Q: The target is a DhaL domain-containing protein from Verrucomicrobiota.

Target sequence: MNLNLENLKKMFSAATAEISARENELSALDAVCGDGDHGSAVKGAMRAANDAVSKASNLKDAFFDAGFAAMSHSNGSTSTLFGSFFMGISDGIKAGAQELGGEELETAFESGLSSLRSNTKADVGDKTLMDALVPAVAAMRGSKSVESAFSAAAEAAEKGAKSTECLAAKFGRAKNLGEKSVGSLDAGAVSISIIFREFEKALKE

Starting nanobody, numbered sequentially along its chain: QLQLVESGGGLVQAGGSMRLSCAASRNIAGMLMGWHRQAPGKQRELVAVIYQTRTKYADSVKGRFTISRDNTKNTVYLQMNSLKVEDTAVYYCAANDLERIEYYWGQGTQVTVSS

Folding the sequences together gives this model.
């Protein structure tokens, strides 16, 4: 199957529901090294993004409006980073496209990652959401179908999030802890892994 | 650190125009810049955003407000036309530094639209 507006709406709805259900877990992860508000921040950003997607009339606008809506949930840098990613995905979608196949999907998500990278120096190994997002997008390459692309991305995002347990934070408020941040999962990376897994599940129906 | 200072607010009659300015203390090229507002008793809401050459507006201000930026002056503008009483609010400039994962707010400027 190709990615179309109908299954995109299901993907955002499922991801938003799971993020909402795990709000306290995500905030508890964040409280180890941060402010303890990541769960509420990502819940707000994803609810705003999902509302925008539910009202969209095409794929390109759905991603752009999701990113805009997430950024308007302005009380956290995490919502801004998710918004930049979604807006970048929109940039990689051809105007008027009704659906994306595996190659178009790969191009769109690489465009999302490229947009984020143009404005941040964080990369794999720095204990941020990038530790899940970079491997997830990379895992989509060469997939034969949309379903296999999201399956590979979800697995890679989960491994990336797990890998943050051994890292010292180099960005955000957690950077002030240095080596004391080792031994916890990065809440942003966990959020990315949840989103990709729920996107994959939603495609399986 | 980034400091944002809004100016240009004040009292204006409905149907009038006003331009807000937001001066930044350092280079804002590459940042996502925006204007938000908070009316009495309401939550702060996004009004307009500009990222590179792309802009997006809240539905309530489309066609009436224009966001722009002058990177050589490190300044962002909000041109507000056809003002309505419901546009009365404190207007805040915001900057999202995606490179540093940092978000900055100005102190706000009051806009009051009288009938």
């Amino acid at each position: 199957m190709n990615l179309n507006l109908e299954n995109l709406k299901k993907m955002f709805s499922a991801a938003t529901a799971e993020i909402s259900a795990r709000e306290n877990e995500l905030s508890a992860l964040d409280a180890v090294c941060g402010d303890g508000d990541h769960g509420s921040a990502v819940k707000g950003a994803m609810r705003a993004a999902n509302d925008a997607v539910s009202k969209a009339s095409n794929l390109k606008d759905a991603f752009f409006d999701a990113g805009f809506a997430a950024m308007s949930h302005s009380n956290g840098s995490t919502s801004t980073l998710f918004g930049s990613f979604f807006m970048g995905i929109s940039d990689g979608i051809k105007a008027g496209a009704q659906e994306l196949g595996g190659e178009e999907l790969e191009t769109a998500f690489e465009s999302g990652l490229s947009s984020l990278r143009s404005n941040t120096k964080a990369d794999v190994g720095d204990k941020t959401l990038m530790d899940a997002l970079v491997p997830a997008v990379a895992a989509m390459r060469g997939s034969k179908s949309v379903e296999s692309a999201f399956s590979a991305a979800a697995e890679a995002a989960e491994k990336g999030a797990k890998s943050t347990e051994c890292l010292a934070a180099k960005f955000g408020r957690a950077k002030n802890l240095g080596e004391k941040s080792v031994g916890s999962l990065d809440a942003g990376a966990v959020s990315i892994s949840i989103i990709f897994r729920e996107f994959e599940k939603a495609l399986k129906e | 650190q980034l400091q944002l200072v809004e100016s240009g607010g004040g009292l204006v009659q409905a149907g009038g125009s006003m331009r807000l300015s937001c001066a930044a203390s350092r280079n804002i090229a590459g940042m996502l810049m925006g204007w938000h507002r908070q009316a009495p008793g309401k939550q702060r809401e996004l009004v307009a955003v500009i990222y590179q050459t792309r802009t997006k507006y809240a539905d309530s201000v489309k066609g009436r407000f224009t966001i722009s930026r002058d990177n050589t002056k490190n300044t962002v503008y909000l041109q507000m036309n056809s003002l309505k009483v419901e546009d009365t609010a404190v207007y805040y400039c915001a900057a999202n530094d995606l490179e540093r994962i940092e978000y900055y707010w100005g102190q706000g400027t009051q806009v009051t639209v009288s009938s």

A: All structures and outcomes here are computed, so each verdict reflects a predicted interface and not a measured affinity.

Q: What does Y51→Q in the nanobody's CDR2 do?

A: Predicted binding is about the same. Y51 rests against the target's N119 and hydrogen-bonds to it, while glutamine bonds to the target's S84 and S115. The exchange appears even, and the starting design remains the baseline.

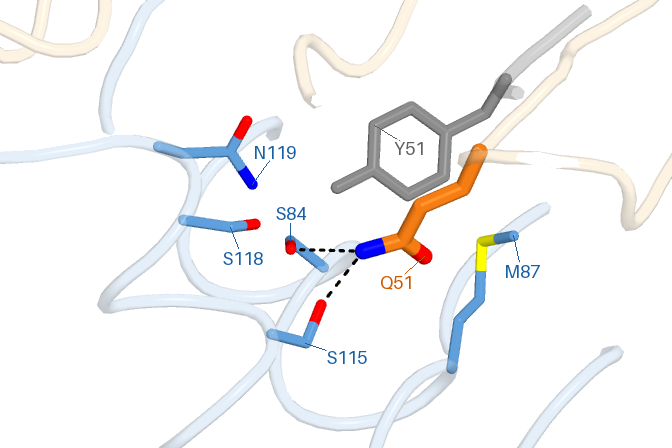
Y51→Q, with the old side chain gray, the new one orange, and target residues including S84, S115 and N119 blue. Throughout, dashed lines are the polar contacts of just the one model drawn; the text goes by what most predictions agree on, which may be fewer bonds.

Q: And Y103→T in CDR3?

A: It makes little difference in silico. Tyrosine only grazes the target's T80, so there is probably little to lose. Threonine hydrogen-bonds to the backbone of target N75, but binder E99 loses its salt bridge to target K121. Y103 stays.

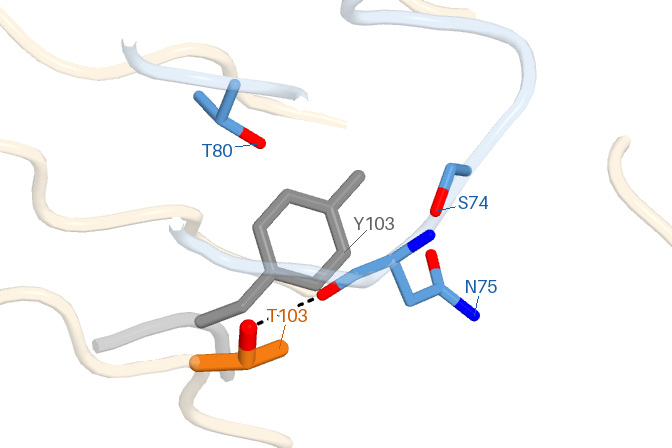
Y103→T beside target S74, N75 and T80.

Q: How do N96→D and L98→M fare together in CDR3?

A: They are predicted to improve binding. Aspartate keeps asparagine's hydrogen bond to target T80 and adds one to S77; a carboxylate suits such hydroxyl groups. Methionine retains leucine's contacts with target T80, L81 and N119, reaches M71, and bonds through its backbone to T120. Binder R100 also gains a backbone bond to target G172. Either mutation could be responsible, and both enter the baseline.

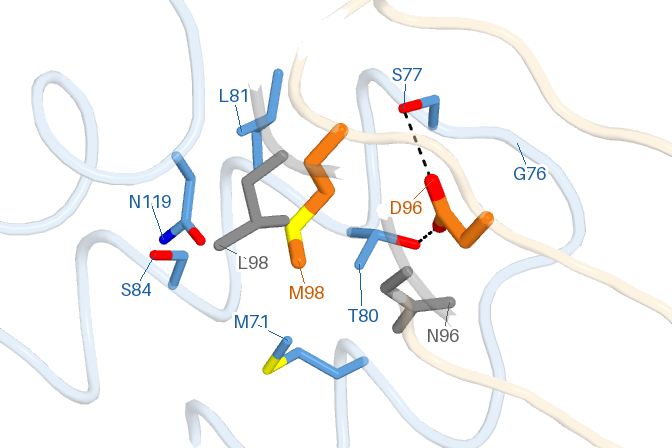
N96→D and L98→M among target M71, S77, T80, L81 and N119.

Q: What about I101→S in the same loop?

A: This mutant is far less likely to bind, by the model. Isoleucine nestles among target S77, L81, T128 and F171, a patch that small, polar serine probably cannot fill. The mutant has no reliable placement to confirm that, and I101 stays.

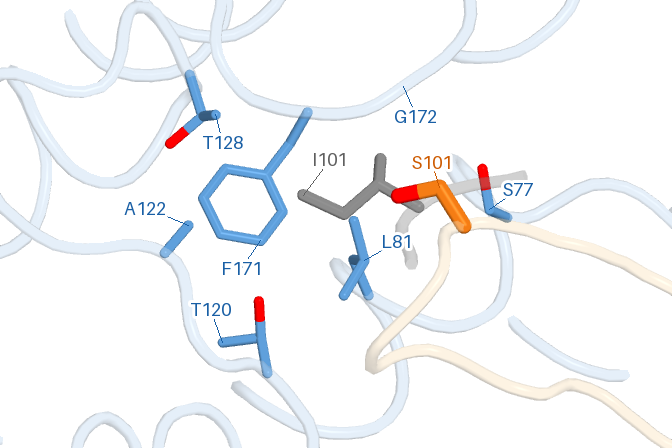
I101→S near target S77, L81, T128 and F171.

Q: What happens with D96→N and D97→Y in CDR3?

A: The pair underperforms in silico and is dropped. The nanobody shifts, and residue 96 trades its hydrogen bonds to target S77 and T80 for one to S84. Residue 97 loses its backbone bond to target S77, and the tyrosine only brushes N119. Contacts also rearrange outside the loop, so the cause is hard to assign.

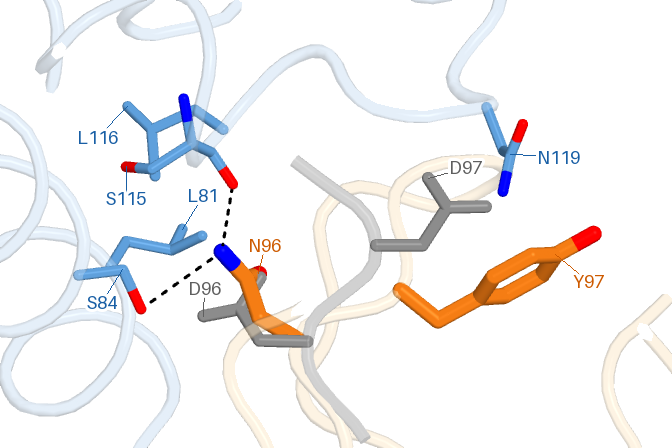
D96→N and D97→Y near target L81, S84 and N119, with the old binder laid onto the new pose.

Q: And M98→F with I101→M, also in CDR3?

A: They are expected to hurt greatly, and neither is kept. In the baseline, both positions touch target L81, with M98 extending to M71 and I101 to F171. The replacements are still hydrophobic, which suggests that shape matters, but there is no trustworthy model of the mutant complex to show which fits poorly.

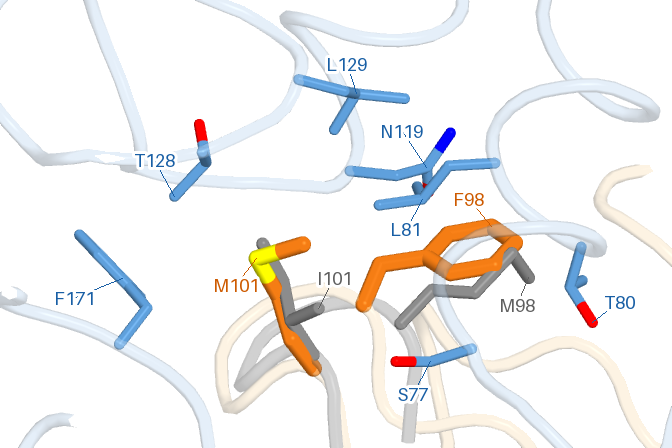
M98→F and I101→M amid target T80, L81, N119, T128 and F171.

Q: What does D96→K do on its own?

A: It is predicted to impair binding severely, leaving no dependable bound structure. A long, positive side chain is probably a poor substitute for a short one that accepts hydrogen bonds from target S77 and T80. The baseline keeps D96.

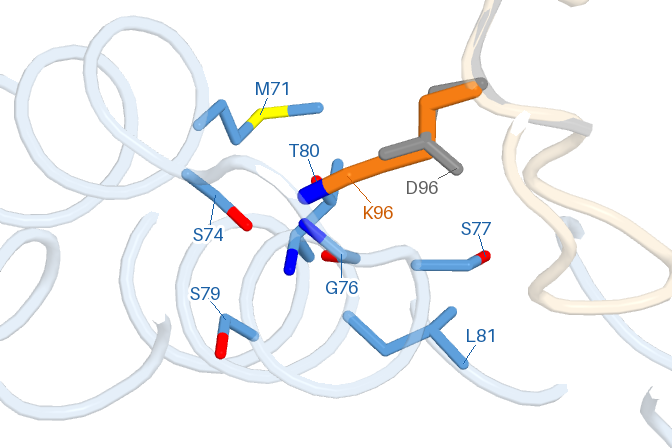
D96→K near target S77 and T80, with the mutant laid onto the baseline's pose.

Q: How about the CDR3 mutations E99→L and E102→S?

A: The mutant is predicted to bind worse and is set aside. It removes the salt bridges from E99 to target K121 and from E102 to target K175. Leucine keeps the backbone bond to target N119 and serine's backbone bonds to target S77, but binder R100 loses its bond to target G172. Any of these losses might contribute.

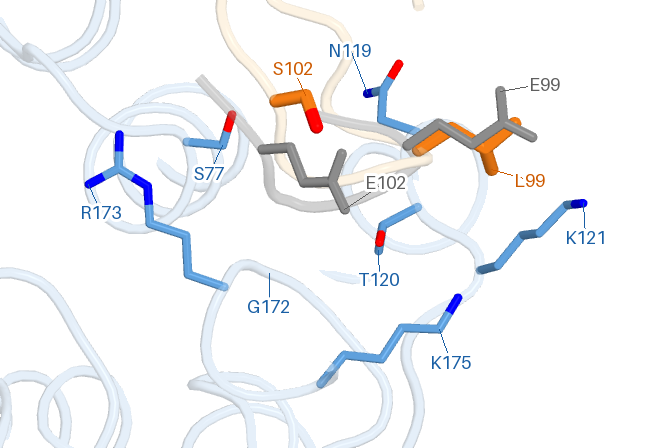
E99→L and E102→S with target S77, N119, K121, G172 and K175.

Q: What comes of R54→H in CDR2 with E99→K in CDR3?

A: This mutant outperforms the baseline in silico and replaces it. Histidine lies against target F64 and F68, as arginine does. Lysine gives up the salt bridge to target K121 but gains a backbone-to-backbone hydrogen bond with it, keeping those to N119 and T120. Backbone pairing may matter more than charge here, though the mutations' effects cannot be separated.

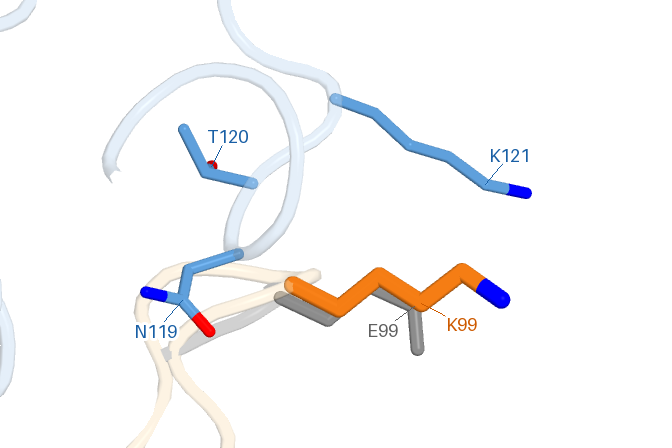
E99→K alongside target N119, T120 and K121.

Q: And M98→I with K99→D in CDR3?

A: Together they underperform by a wide margin in silico, so M98 and K99 remain. The shorter, branched isoleucine no longer reaches target M71. Aspartate forms a salt bridge with target K121 but loses the backbone-to-backbone bond to it. Opposite charges are evidently not enough to offset the other changes.

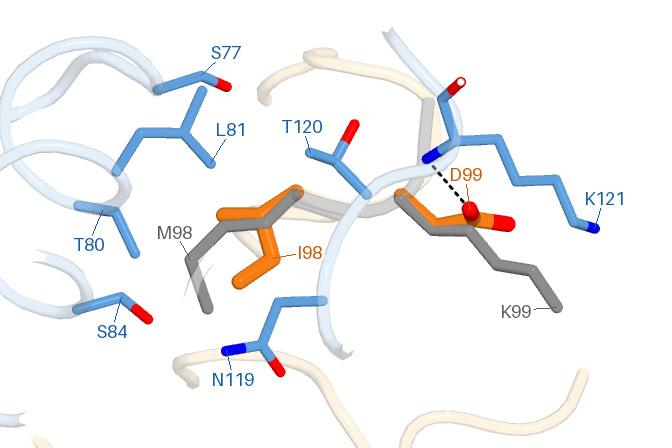
M98→I and K99→D by target T80, L81, N119, T120 and K121.

Q: What is the effect of K56→Y in CDR2?

A: It is expected to help greatly, and it joins the baseline. Tyrosine preserves lysine's contacts with target F68 and S72, and also leans on H73 and hydrogen-bonds to it. The binder's framework residue L46 now meets H73 too. A ring tipped with a hydroxyl seems well matched to this partly aromatic, partly polar surface.

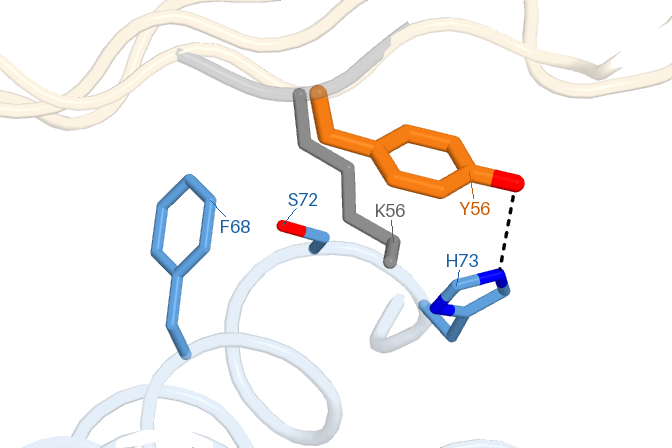
K56→Y next to target F68, S72 and H73.

Q: What about Y56→F in CDR2 with D96→K in CDR3?

A: By the model, binding becomes far less likely, and the baseline stands. Phenylalanine lacks the hydroxyl for bonding to target H73, and lysine removes the carboxylate facing target S77 and T80. No convincing complex emerges. D96→K is very damaging alone in the earlier baseline and could explain this, so the cost of Y56→F is unknown.

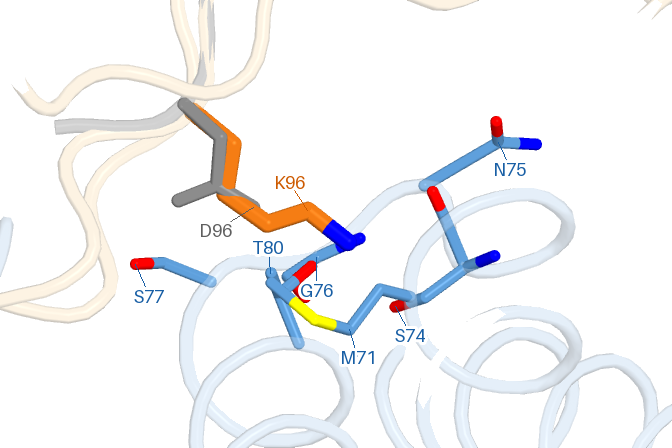
D96→K by target G76, S77 and T80, with the mutant overlaid on the baseline's pose.

Q: How does I101→R in CDR3 compare?

A: It is predicted to bind much worse and is not kept. Arginine still touches target S77 and hydrogen-bonds to T78, but loses L81, T128 and F171. The backbone bonds from binder M98 and K99 to target T120 vanish, as does Y56's bond to target H73. A long, charged side chain seems to unsettle the interface beyond its own site.

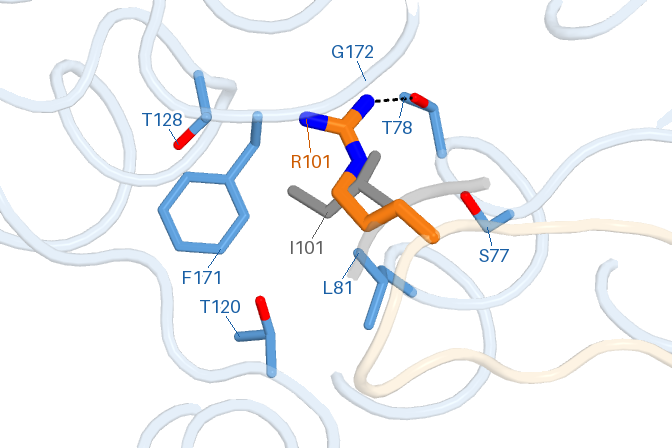
I101→R among target S77, T78, L81, T128 and F171.

Q: And I101→T?

A: This also underperforms heavily in silico, leaving isoleucine in place. Threonine is similarly branched but smaller and polar, and it only skims target S77, F171 and their neighbours. Binder M98 and K99 again lose their bonds to target T120, suggesting that a snug hydrophobic fit at 101 steadies the loop.

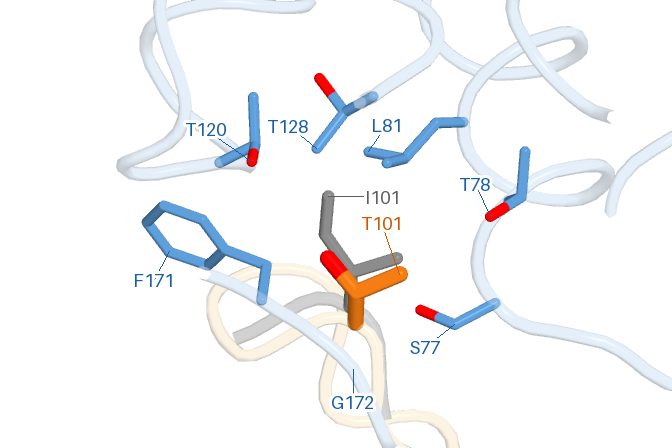
I101→T with target S77, T78, T120, F171 and G172.

Q: What does V49→K in CDR2 do?

A: It is expected to hurt, so valine stays. Lysine keeps the contact with target S72 and adds hydrogen bonds to the backbone of M71, S72 and S74, while binder L46 parts from target H73. The new bonds may not repay that loss and the cost of drawing a charge out of water.

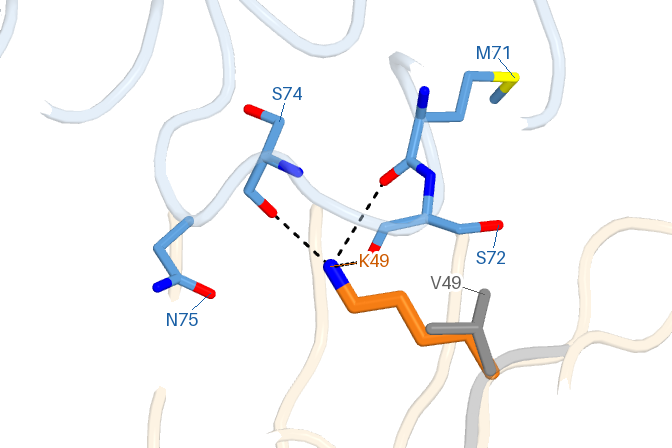
V49→K beside target M71, S72 and S74.

Q: How about Y56→H in CDR2 with Y103→R in CDR3?

A: The combination is predicted to impair binding and is discarded. Histidine still touches target F68, S72 and H73, but without the hydrogen bond to H73, which also loses contact with binder L46. Y103 lies along target N75 and G76; arginine keeps N75, leaves G76 and bonds to the backbone of S74. Either mutation could carry the cost.

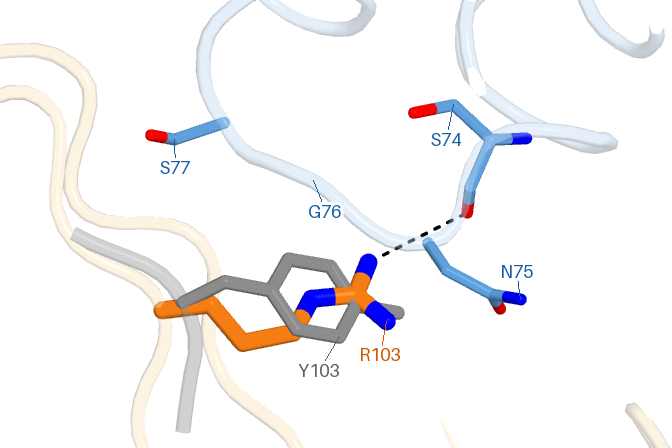
Y103→R near target S74, N75 and G76.

Q: And Y103→R paired with V49→G in CDR2?

A: That mutant is predicted to bind far worse, and the baseline is unchanged. Arginine makes the same exchange as before, while glycine, having no side chain, loses target S72. Binder L46, D96 and K99 also lose contacts. The larger drop hints that valine's bulk matters, though no mutant isolates V49→G.

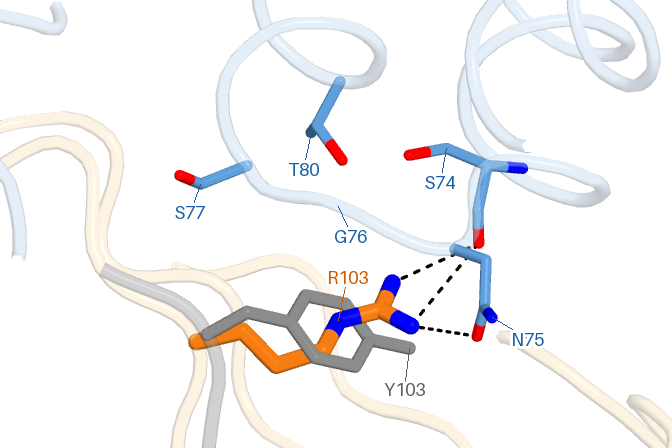
Y103→R with target S74, N75, G76, S77 and T80.

Q: Which design comes out best overall?

A: The baseline carrying R54→H, K56→Y, N96→D, L98→M and E99→K. It is predicted to bind far better than the start, and its interface is modelled with confidence.

Its sequence: QLQLVESGGGLVQAGGSMRLSCAASRNIAGMLMGWHRQAPGKQRELVAVIYQTHTYYADSVKGRFTISRDNTKNTVYLQMNSLKVEDTAVYYCAADDMKRIEYYWGQGTQVTVSS

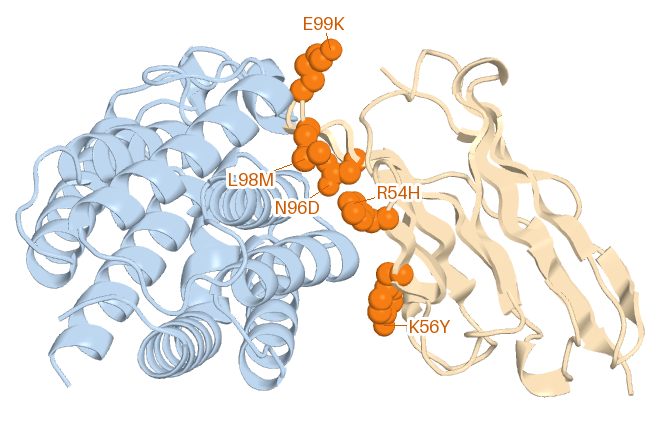
The whole complex, with the target pale blue, the nanobody pale orange and side chains that differ from the start as orange spheres.

Q: What does this target want from a binder?

A: The predictions favor a closely fitted CDR3. That means aspartate at 96 to hydrogen-bond with target S77 and T80, and isoleucine at 101 against target L81, T128 and F171. Paired mutations also support a flexible methionine at 98 reaching target M71, backbone bonds from 99 to target N119 through K121, and perhaps glutamate at 102 opposite target K175.

In CDR2, they favor tyrosine at 56 against target F68, S72 and H73, with a compact valine at 49 beside S72. Positions 51 and 103 each tolerate a polar replacement, at least in the starting design.

They disfavor lysine at 96 or 49, and small polar residues or arginine at 101. They also caution against adding a salt bridge or hydrogen bond at the expense of close nonpolar contact or backbone pairing.